# Fitting a helical minibinder to GTP pyrophosphokinase

One leucine on the surface of bacterial GTP pyrophosphokinase offered the starting minibinder two kinds of contact: a side chain to pack against and a backbone to hydrogen-bond with. It belonged to a mostly helical, nonpolar patch bordered by glutamates and arginines.

Target sequence: MSTLERAIVIAAETHEGQLDKADAPYVLHPLRMMLSLSTSDERITAVLHDVVEDCGVSLEMLRAEGFSEQVLEAIDSVTRRVDESYEEFVLRAASNPIGRRVKLADLRDNSDLSRIAHPTAHDYDRIEKYHRAMDTICALEGSDGS

Starting binder: GFSEKFEQILAKFMEVMQSGNPAQLEALKAKVKAFMEELEKDDDEENKREKREFKTVLKLILLAIADDLANQ

Here is the predicted structure of the unmutated complex.
Amino acid sequence: MSTLERAIVIAAETHEGQLDKADAPYVLHPLRMMLSLSTSDERITAVLHDVVEDCGVSLEMLRAEGFSEQVLEAIDSVTRRVDESYEEFVLRAASNPIGRRVKLADLRDNSDLSRIAHPTAHDYDRIEKYHRAMDTICALEGSDGS
Amino acid sequence: GFSEKFEQILAKFMEVMQSGNPAQLEALKAKVKAFMEELEKDDDEENKREKREFKTVLKLILLAIADDLANQ
């Protein structure tokens, strides 16, 4: 089984040179998500959550690295598919116990206004969408018996 | 070995980043820089890939510490 340390190396190498909209290293986003989570599988999934969608890394490459099928299923659950609506994506991510936790961390980090110097109306609209998605996921957790 | 020191630094990083204590962040930064110098001075070719991977993560840790301190 591969380690959290290996996952962090992969993320750091695959996101190298990538910047966020504030010109900070993009890799700090998955790293903050990882730090907010508690289990090894959640942390590995968070660290790798964008390498498949954004960086040309396949789930088969991650399997060859020794990541478990449970982790691979979680990464898949938080990787948006072609022609999938945002609402469909949120529900699919929420159906995976690890993916649900990772998607919540993702939404929280993307909703953090403290890293937006001059928020526009579009920023507030996007953050409102994210809060609705968080409400949807939390409602599903309550129905599963918290 | 280096593997044991690396794991200790990563565990401390996760602990210190959750607390956000500036003195602990600065102390960790100093430990990371010292370990990077130790890796750089080691001439052993056998562990070259592992050392490169450790340096990559240590640089990321330094970036994360700097970002956290700047946003306090």

That leucine, L35, lay against the binder's first helix, which also reached target E5, I8 and M34. The binder's third helix ran from target R6 and E13 across V9 to L28 and L31.

All structures and effects on binding were computed by a predictive model, not measured. Each trial was compared with the parent, the best design up to that point.

## Trial 1: Position 13

When it came to F to W at position 13, predicted binding stayed about where it was. Both rings, on the first helix, packed against target L31 and L35, but the pose shifted. Binder E7 gained a salt bridge to target R43, while binder L10 lost its packing and Q18 its hydrogen bond to the L35 backbone. Gains and losses may have cancelled, and the parent was kept.

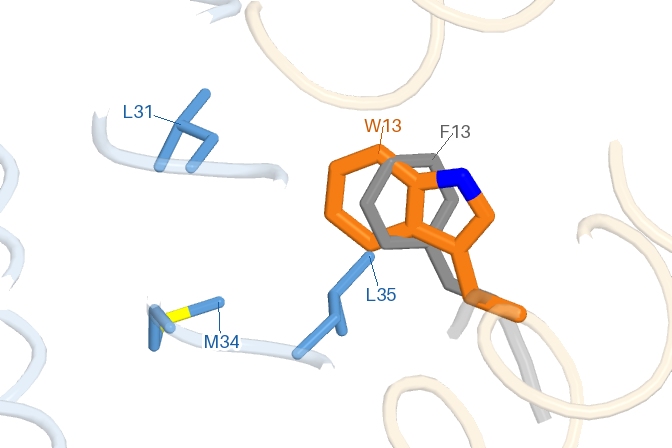
F to W at position 13 near target L31, M34 and L35, with the old binder laid onto the new pose (old side chain gray, new orange, target residues blue). The close-ups each come from a single predicted structure, whose polar contacts are dashed; the text counts only contacts that most of the models share.

## Trial 2: Position 10

With L to F at position 10 adopted, the target was predicted to be held more tightly. This first-helix leucine had packed on target E5 and I8; phenylalanine kept both and reached L4, while binder M14 gained contact with target R43. The broader ring probably covered the nonpolar surface more fully. This design became the parent.

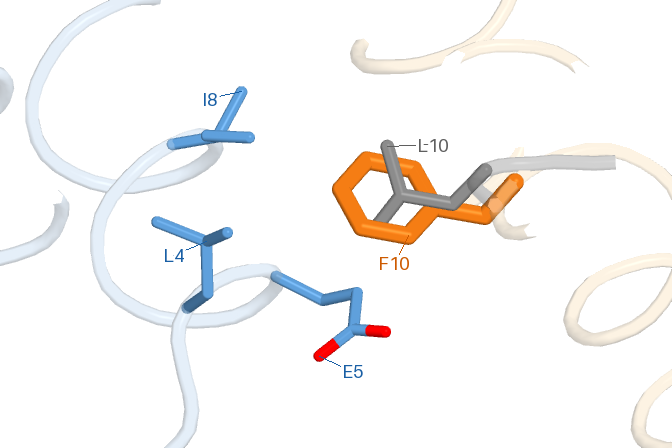
L to F at position 10, with target L4, E5 and I8.

## Trial 3: Position 67

Bearing D to N at position 67, the binder was expected to bind less strongly. Late in the third helix, the parent's aspartate packed on target L28 and formed a salt bridge with R32. Neutral asparagine kept only the packing. The missing bridge was the visible difference, though not necessarily the cause. The aspartate stayed.

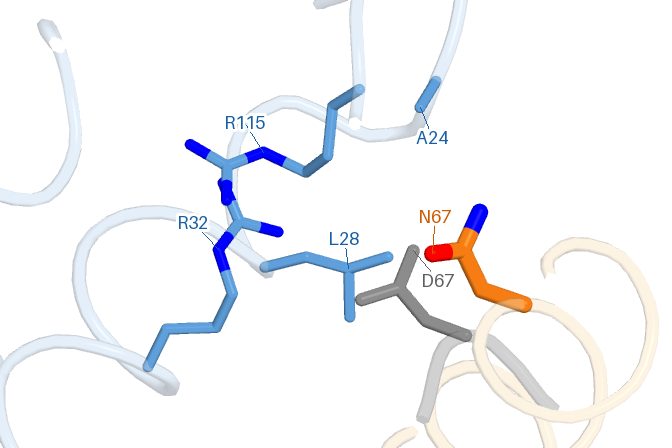
D to N at position 67, with target A24, L28, R32 and R115.

## Trial 4: Position 60

As for L to R at position 60, predicted binding got far worse. Leucine had rested on target V27 and L31 from the middle of the third helix, and with arginine the model could not place the binder reliably. Burying a charge against those hydrocarbon side chains was presumably too costly. The substitution was dropped.

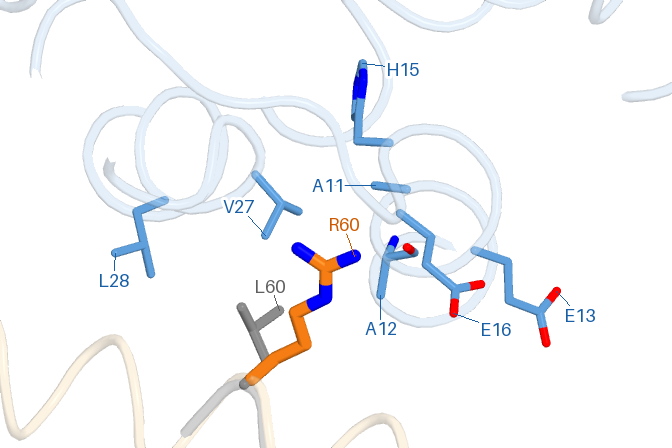
L to R at position 60, laid onto the parent's pose, near target A12, E13, V27 and L28.

## Trial 5: Position 56

Once T to I at position 56 was made, the modelled hold on the target became much tighter. Threonine, on the third helix, had only grazed target A12. Isoleucine packed on V9 and E13, and binder R52 paired with E13. Exchanging a hydroxyl for a longer hydrocarbon branch likely filled a loose spot and may have steadied that salt bridge. This became the parent.

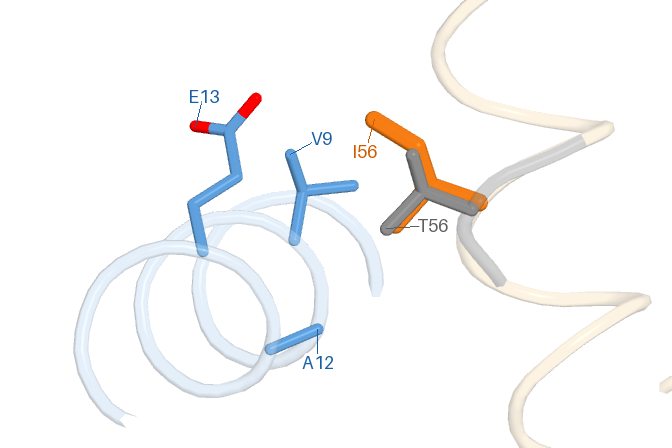
T to I at position 56, with target V9, A12 and E13.

## Trial 6: Position 10

Carrying F to W at position 10, the binder was predicted to bind far less strongly. Tryptophan kept target I8 and reached M34 but gave up L4 and E5, and the distant bridge from binder D67 to target R32 disappeared. The double ring seemed too bulky to sit where phenylalanine had, and was discarded.

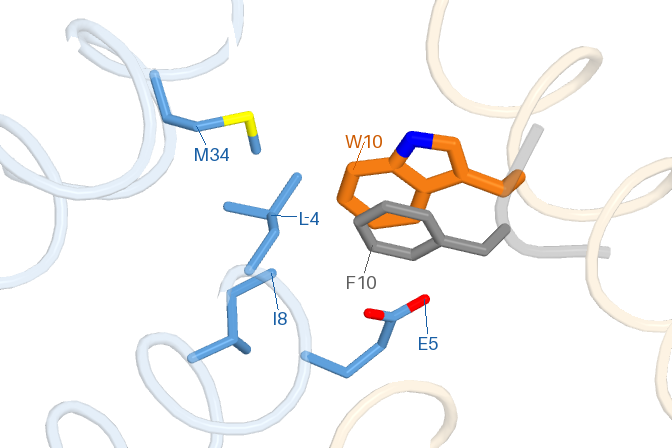
F to W at position 10, with target L4, E5, I8 and M34.

## Trial 7: Positions 17, 49 and 63

For M to F at position 17, R to Q at position 49 and L to E at position 63 together, computed binding got much worse. F17 packed on target L35 as methionine had, Q49 removed a like charge near target R6, and E63, like leucine, only brushed P25 and L28. These contacts did not explain the loss, and no substitution could be singled out. None was kept.

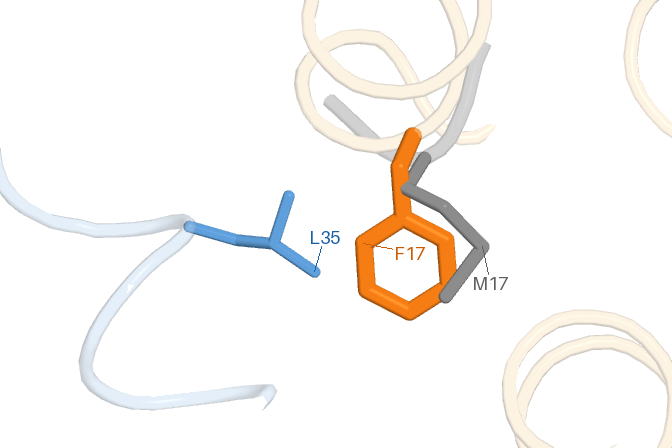
M to F at position 17, with target L35.

## Trial 8: Positions 7, 53 and 60

With E to S at position 7, E to R at position 53 and L to F at position 60 adopted, the predicted hold was far weaker. S7 removed a like charge near target E5, and F60 still packed on V27 and L31. R53 kept target V9 but replaced a salt bridge to R6 with opposing positive charges. That reversal was a plausible culprit, though not isolated. The parent stood.

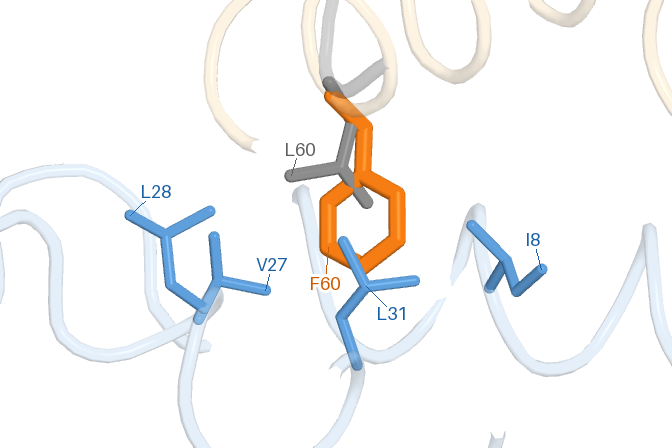
L to F at position 60, with target I8, V27, L28 and L31.

## Trial 9: Position 57

Bearing V to I at position 57, the binder was expected to bind more strongly. In the parent, this third-helix valine packed only on target I8; isoleucine also reached E5 and V9, although binder F10 lost E5. An extra carbon probably improved the fit while preserving the branched shape. The substitution was carried forward.

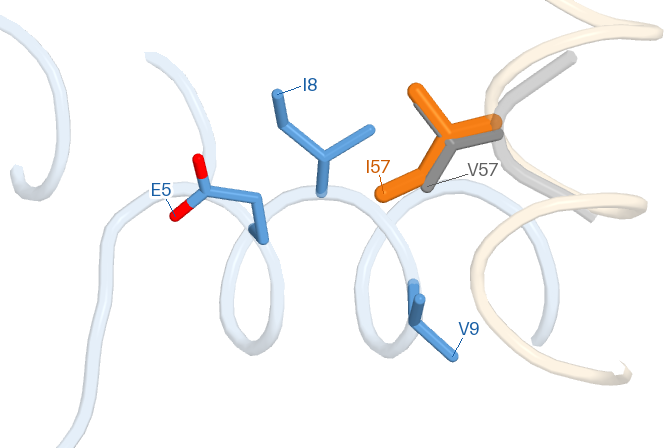
V to I at position 57, with target E5, I8 and V9.

## Trial 10: Position 53

When it came to E to L at position 53, predicted binding fell sharply, and no dependable pose emerged. Glutamate had both packed on target V9 and paired with R6, and leucine could offer only packing. Together with the arginine in trial 8, this suggested that the negative charge mattered. E53 was retained.

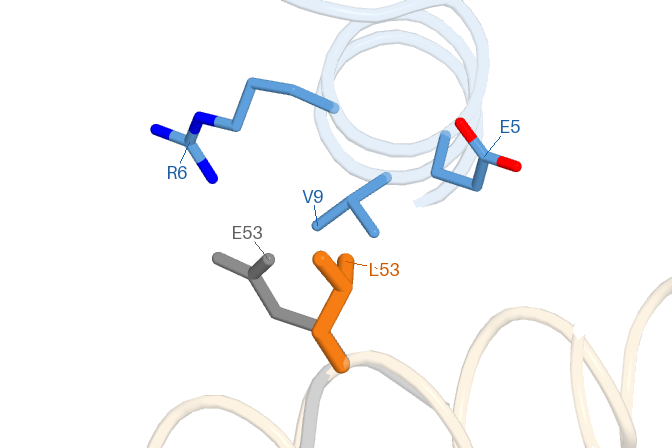
E to L at position 53, laid onto the parent's pose, with target E5, R6 and V9.

## Trial 11: Positions 13, 57 and 63

With F to K at position 13, I to M at position 57 and L to G at position 63 in place, the target was predicted to be held far more weakly. The binder's placement became uncertain. Lysine brought charge where phenylalanine had met target L31 and L35, methionine replaced the branched contact with E5, I8 and V9, and glycine removed a leucine that skimmed L28. Any could have contributed, and all were dropped.

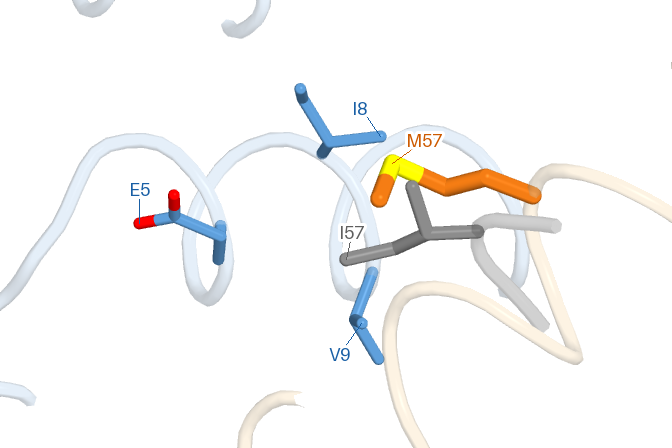
I to M at position 57, with target E5, I8 and V9.

## Trial 12: Positions 7, 14 and 64

Carrying E to Q at position 7, M to F at position 14 and A to V at position 64, the binder was predicted to bind more strongly. Q7 turned a like-charge approach to target E5 into a hydrogen bond. F14 packed on target L4, M34, L35 and R43, where the parent's methionine had met only R43. V64 settled on L31, which alanine had scarcely reached.

Binder F10 regained target E5, while F13 lost L31 and L60 lost V27. Relieved repulsion and fuller packing could both have helped, but the credit could not be divided. All three entered the parent.

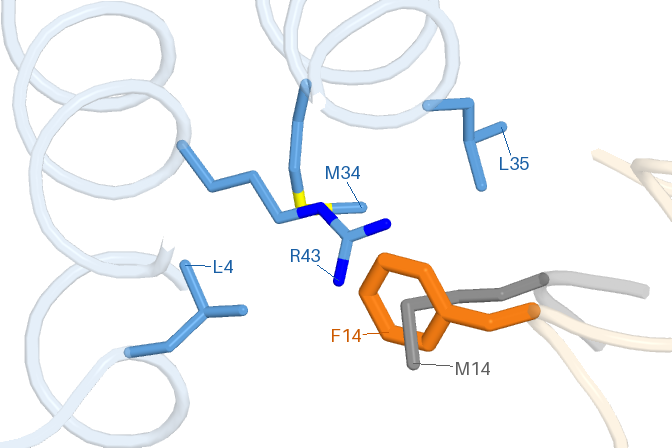
M to F at position 14, with target L4, M34, L35 and R43.

## Trial 13: Position 13

As for F to W at position 13 in this new parent, computed binding stayed about level. Tryptophan added target M34 to the existing L35 contact without evident benefit. As in trial 1, the position seemed to accommodate either ring. Phenylalanine remained.

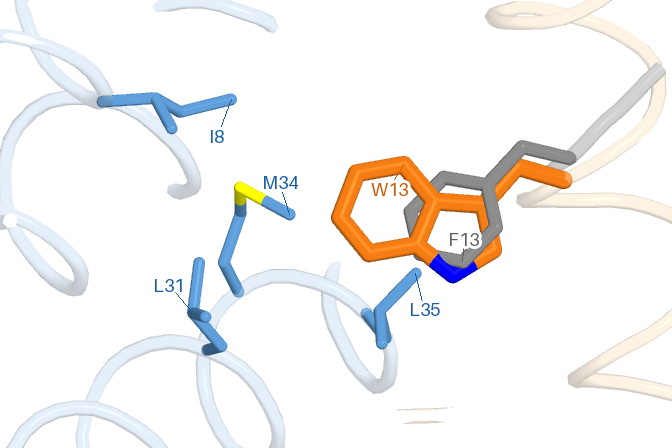
F to W at position 13, with target I8, L31, M34 and L35.

## Trial 14: Position 10

Once F to H at position 10 was adopted, the modelled hold weakened. The smaller, more polar ring made only glancing contact with target L4, E5 and I8, where phenylalanine had packed. Alongside leucine and tryptophan, it pointed to a site selective for both size and nonpolar character. F10 was kept.

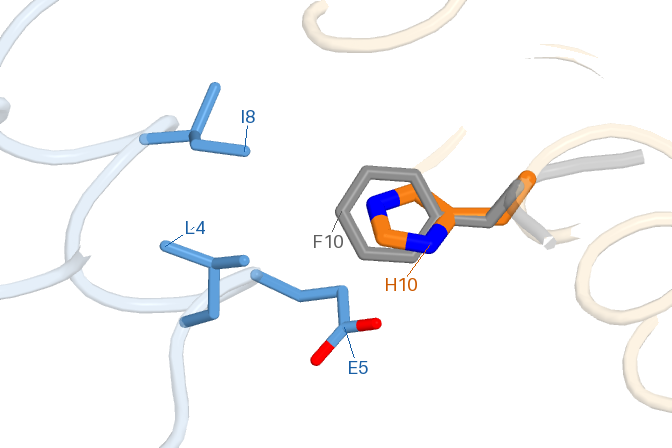
F to H at position 10, with target L4, E5 and I8.

## Trial 15: Position 14

Bearing F to Y at position 14, the binder was expected to bind less strongly. Tyrosine kept target M34, L35 and R43 but lost L4. Binder F10 traded target E5 for M34, and Q18 regained its hydrogen bond to the L35 backbone. The added hydroxyl probably nudged the ring out of a snug nonpolar seat. The parent was unchanged.

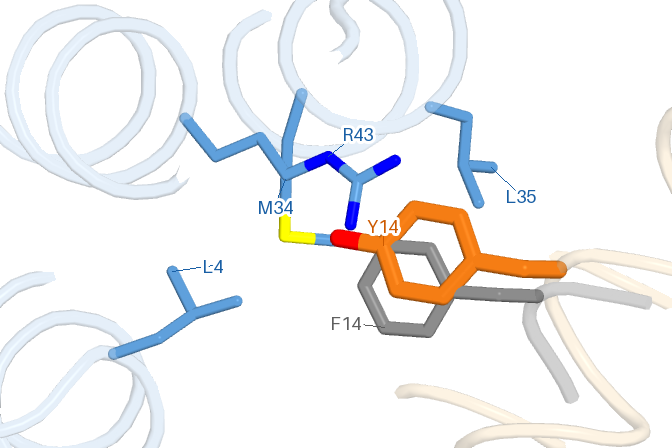
F to Y at position 14, with target L4, M34, L35 and R43.

## Trial 16: Position 67

For D to S at position 67, predicted binding stayed roughly where it was. Aspartate had by now bridged both target R32 and R115 while packing on L28; serine lost the bridges and hardly reached L28. The bridges thus looked dispensable in this parent, and the contacts did not explain why asparagine had fared worse in an earlier one. D67 stayed.

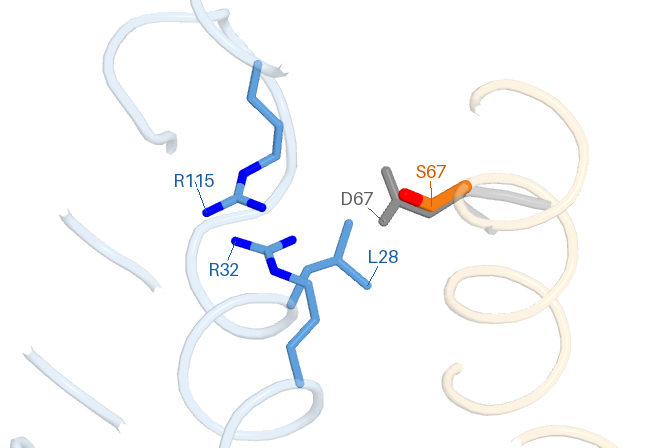
D to S at position 67, with target L28, R32 and R115.

## Trial 17: Position 55

With K to R at position 55, the target was predicted to be held about equally tightly. Neither side chain at this third-helix position made lasting contact with the target, so a swap that preserved charge presumably had little to alter. Lysine was kept.

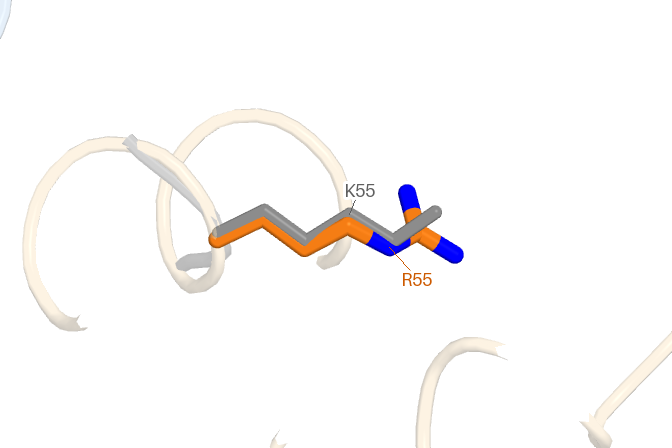
K to R at position 55, with no target residue close enough to be drawn.

## Trial 18: Position 63

Carrying L to G at position 63, the binder was predicted to bind far less strongly and had no reliable pose. In this parent, leucine packed on P25, in a target loop, and on L28. Glycine removed that surface and, being a poor helix former, may also have loosened the third helix. This substitution might alone have accounted for trial 11. Leucine stayed.

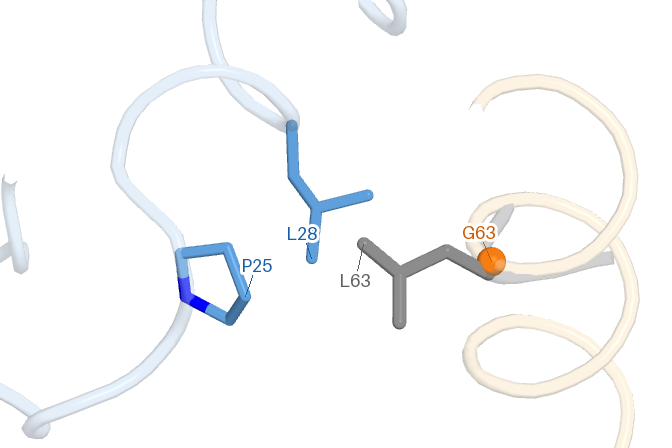
L to G at position 63, laid onto the parent's pose, with target P25 and L28.

## Trial 19: Position 7

When it came to Q to H at position 7, computed binding was essentially unchanged. Histidine hydrogen-bonded to target E5 just as glutamine had, suggesting that either polar donor would serve. Glutamine remained.

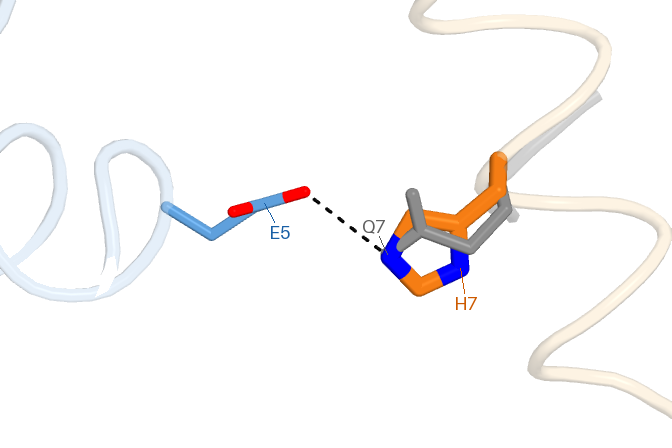
Q to H at position 7, with target E5.

## The best design

The design from trial 12 was the best overall, with a confidently modelled interface and far better predicted binding than the start. It carried Q7, F10 and F14 on the first helix, and I56, I57 and V64 on the third.

Final binder: GFSEKFQQIFAKFFEVMQSGNPAQLEALKAKVKAFMEELEKDDDEENKREKREFKIILKLILLVIADDLANQ

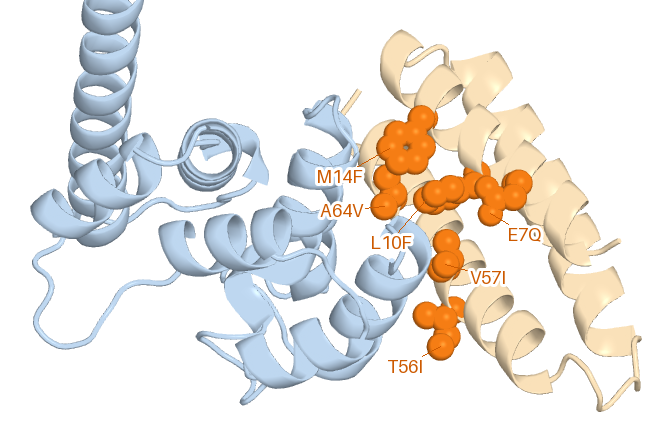
The whole final complex, with the target pale blue, the binder pale orange and side chains that differ from the start as orange spheres.

## What this target wants

The predictions favored closely fitted nonpolar side chains. On the binder's first helix, that meant phenylalanine at 10 over target L4, E5 and I8, and at 14 over L4, M34 and L35. Position 13 accepted phenylalanine or tryptophan against L35. On the third helix, they favored isoleucines at 56 and 57 around target V9, leucine at 60 against L31, and leucine at 63 against P25 and L28.

Among polar contacts, binder E53 facing target R6 had the clearest support, while the salt bridges from D67 appeared optional in the final design. A hydrogen-bond donor at 7 and valine at 64 suited their surroundings, although their gain came only in combination with F14.

The predictions argued against tryptophan or histidine at 10, tyrosine at 14, losing the acid at 53, arginine at 60, glycine at 63 and, in an early parent, asparagine at 67. Added bulk appeared to help where it extended existing packing, and to hurt where it displaced a ring that already fitted.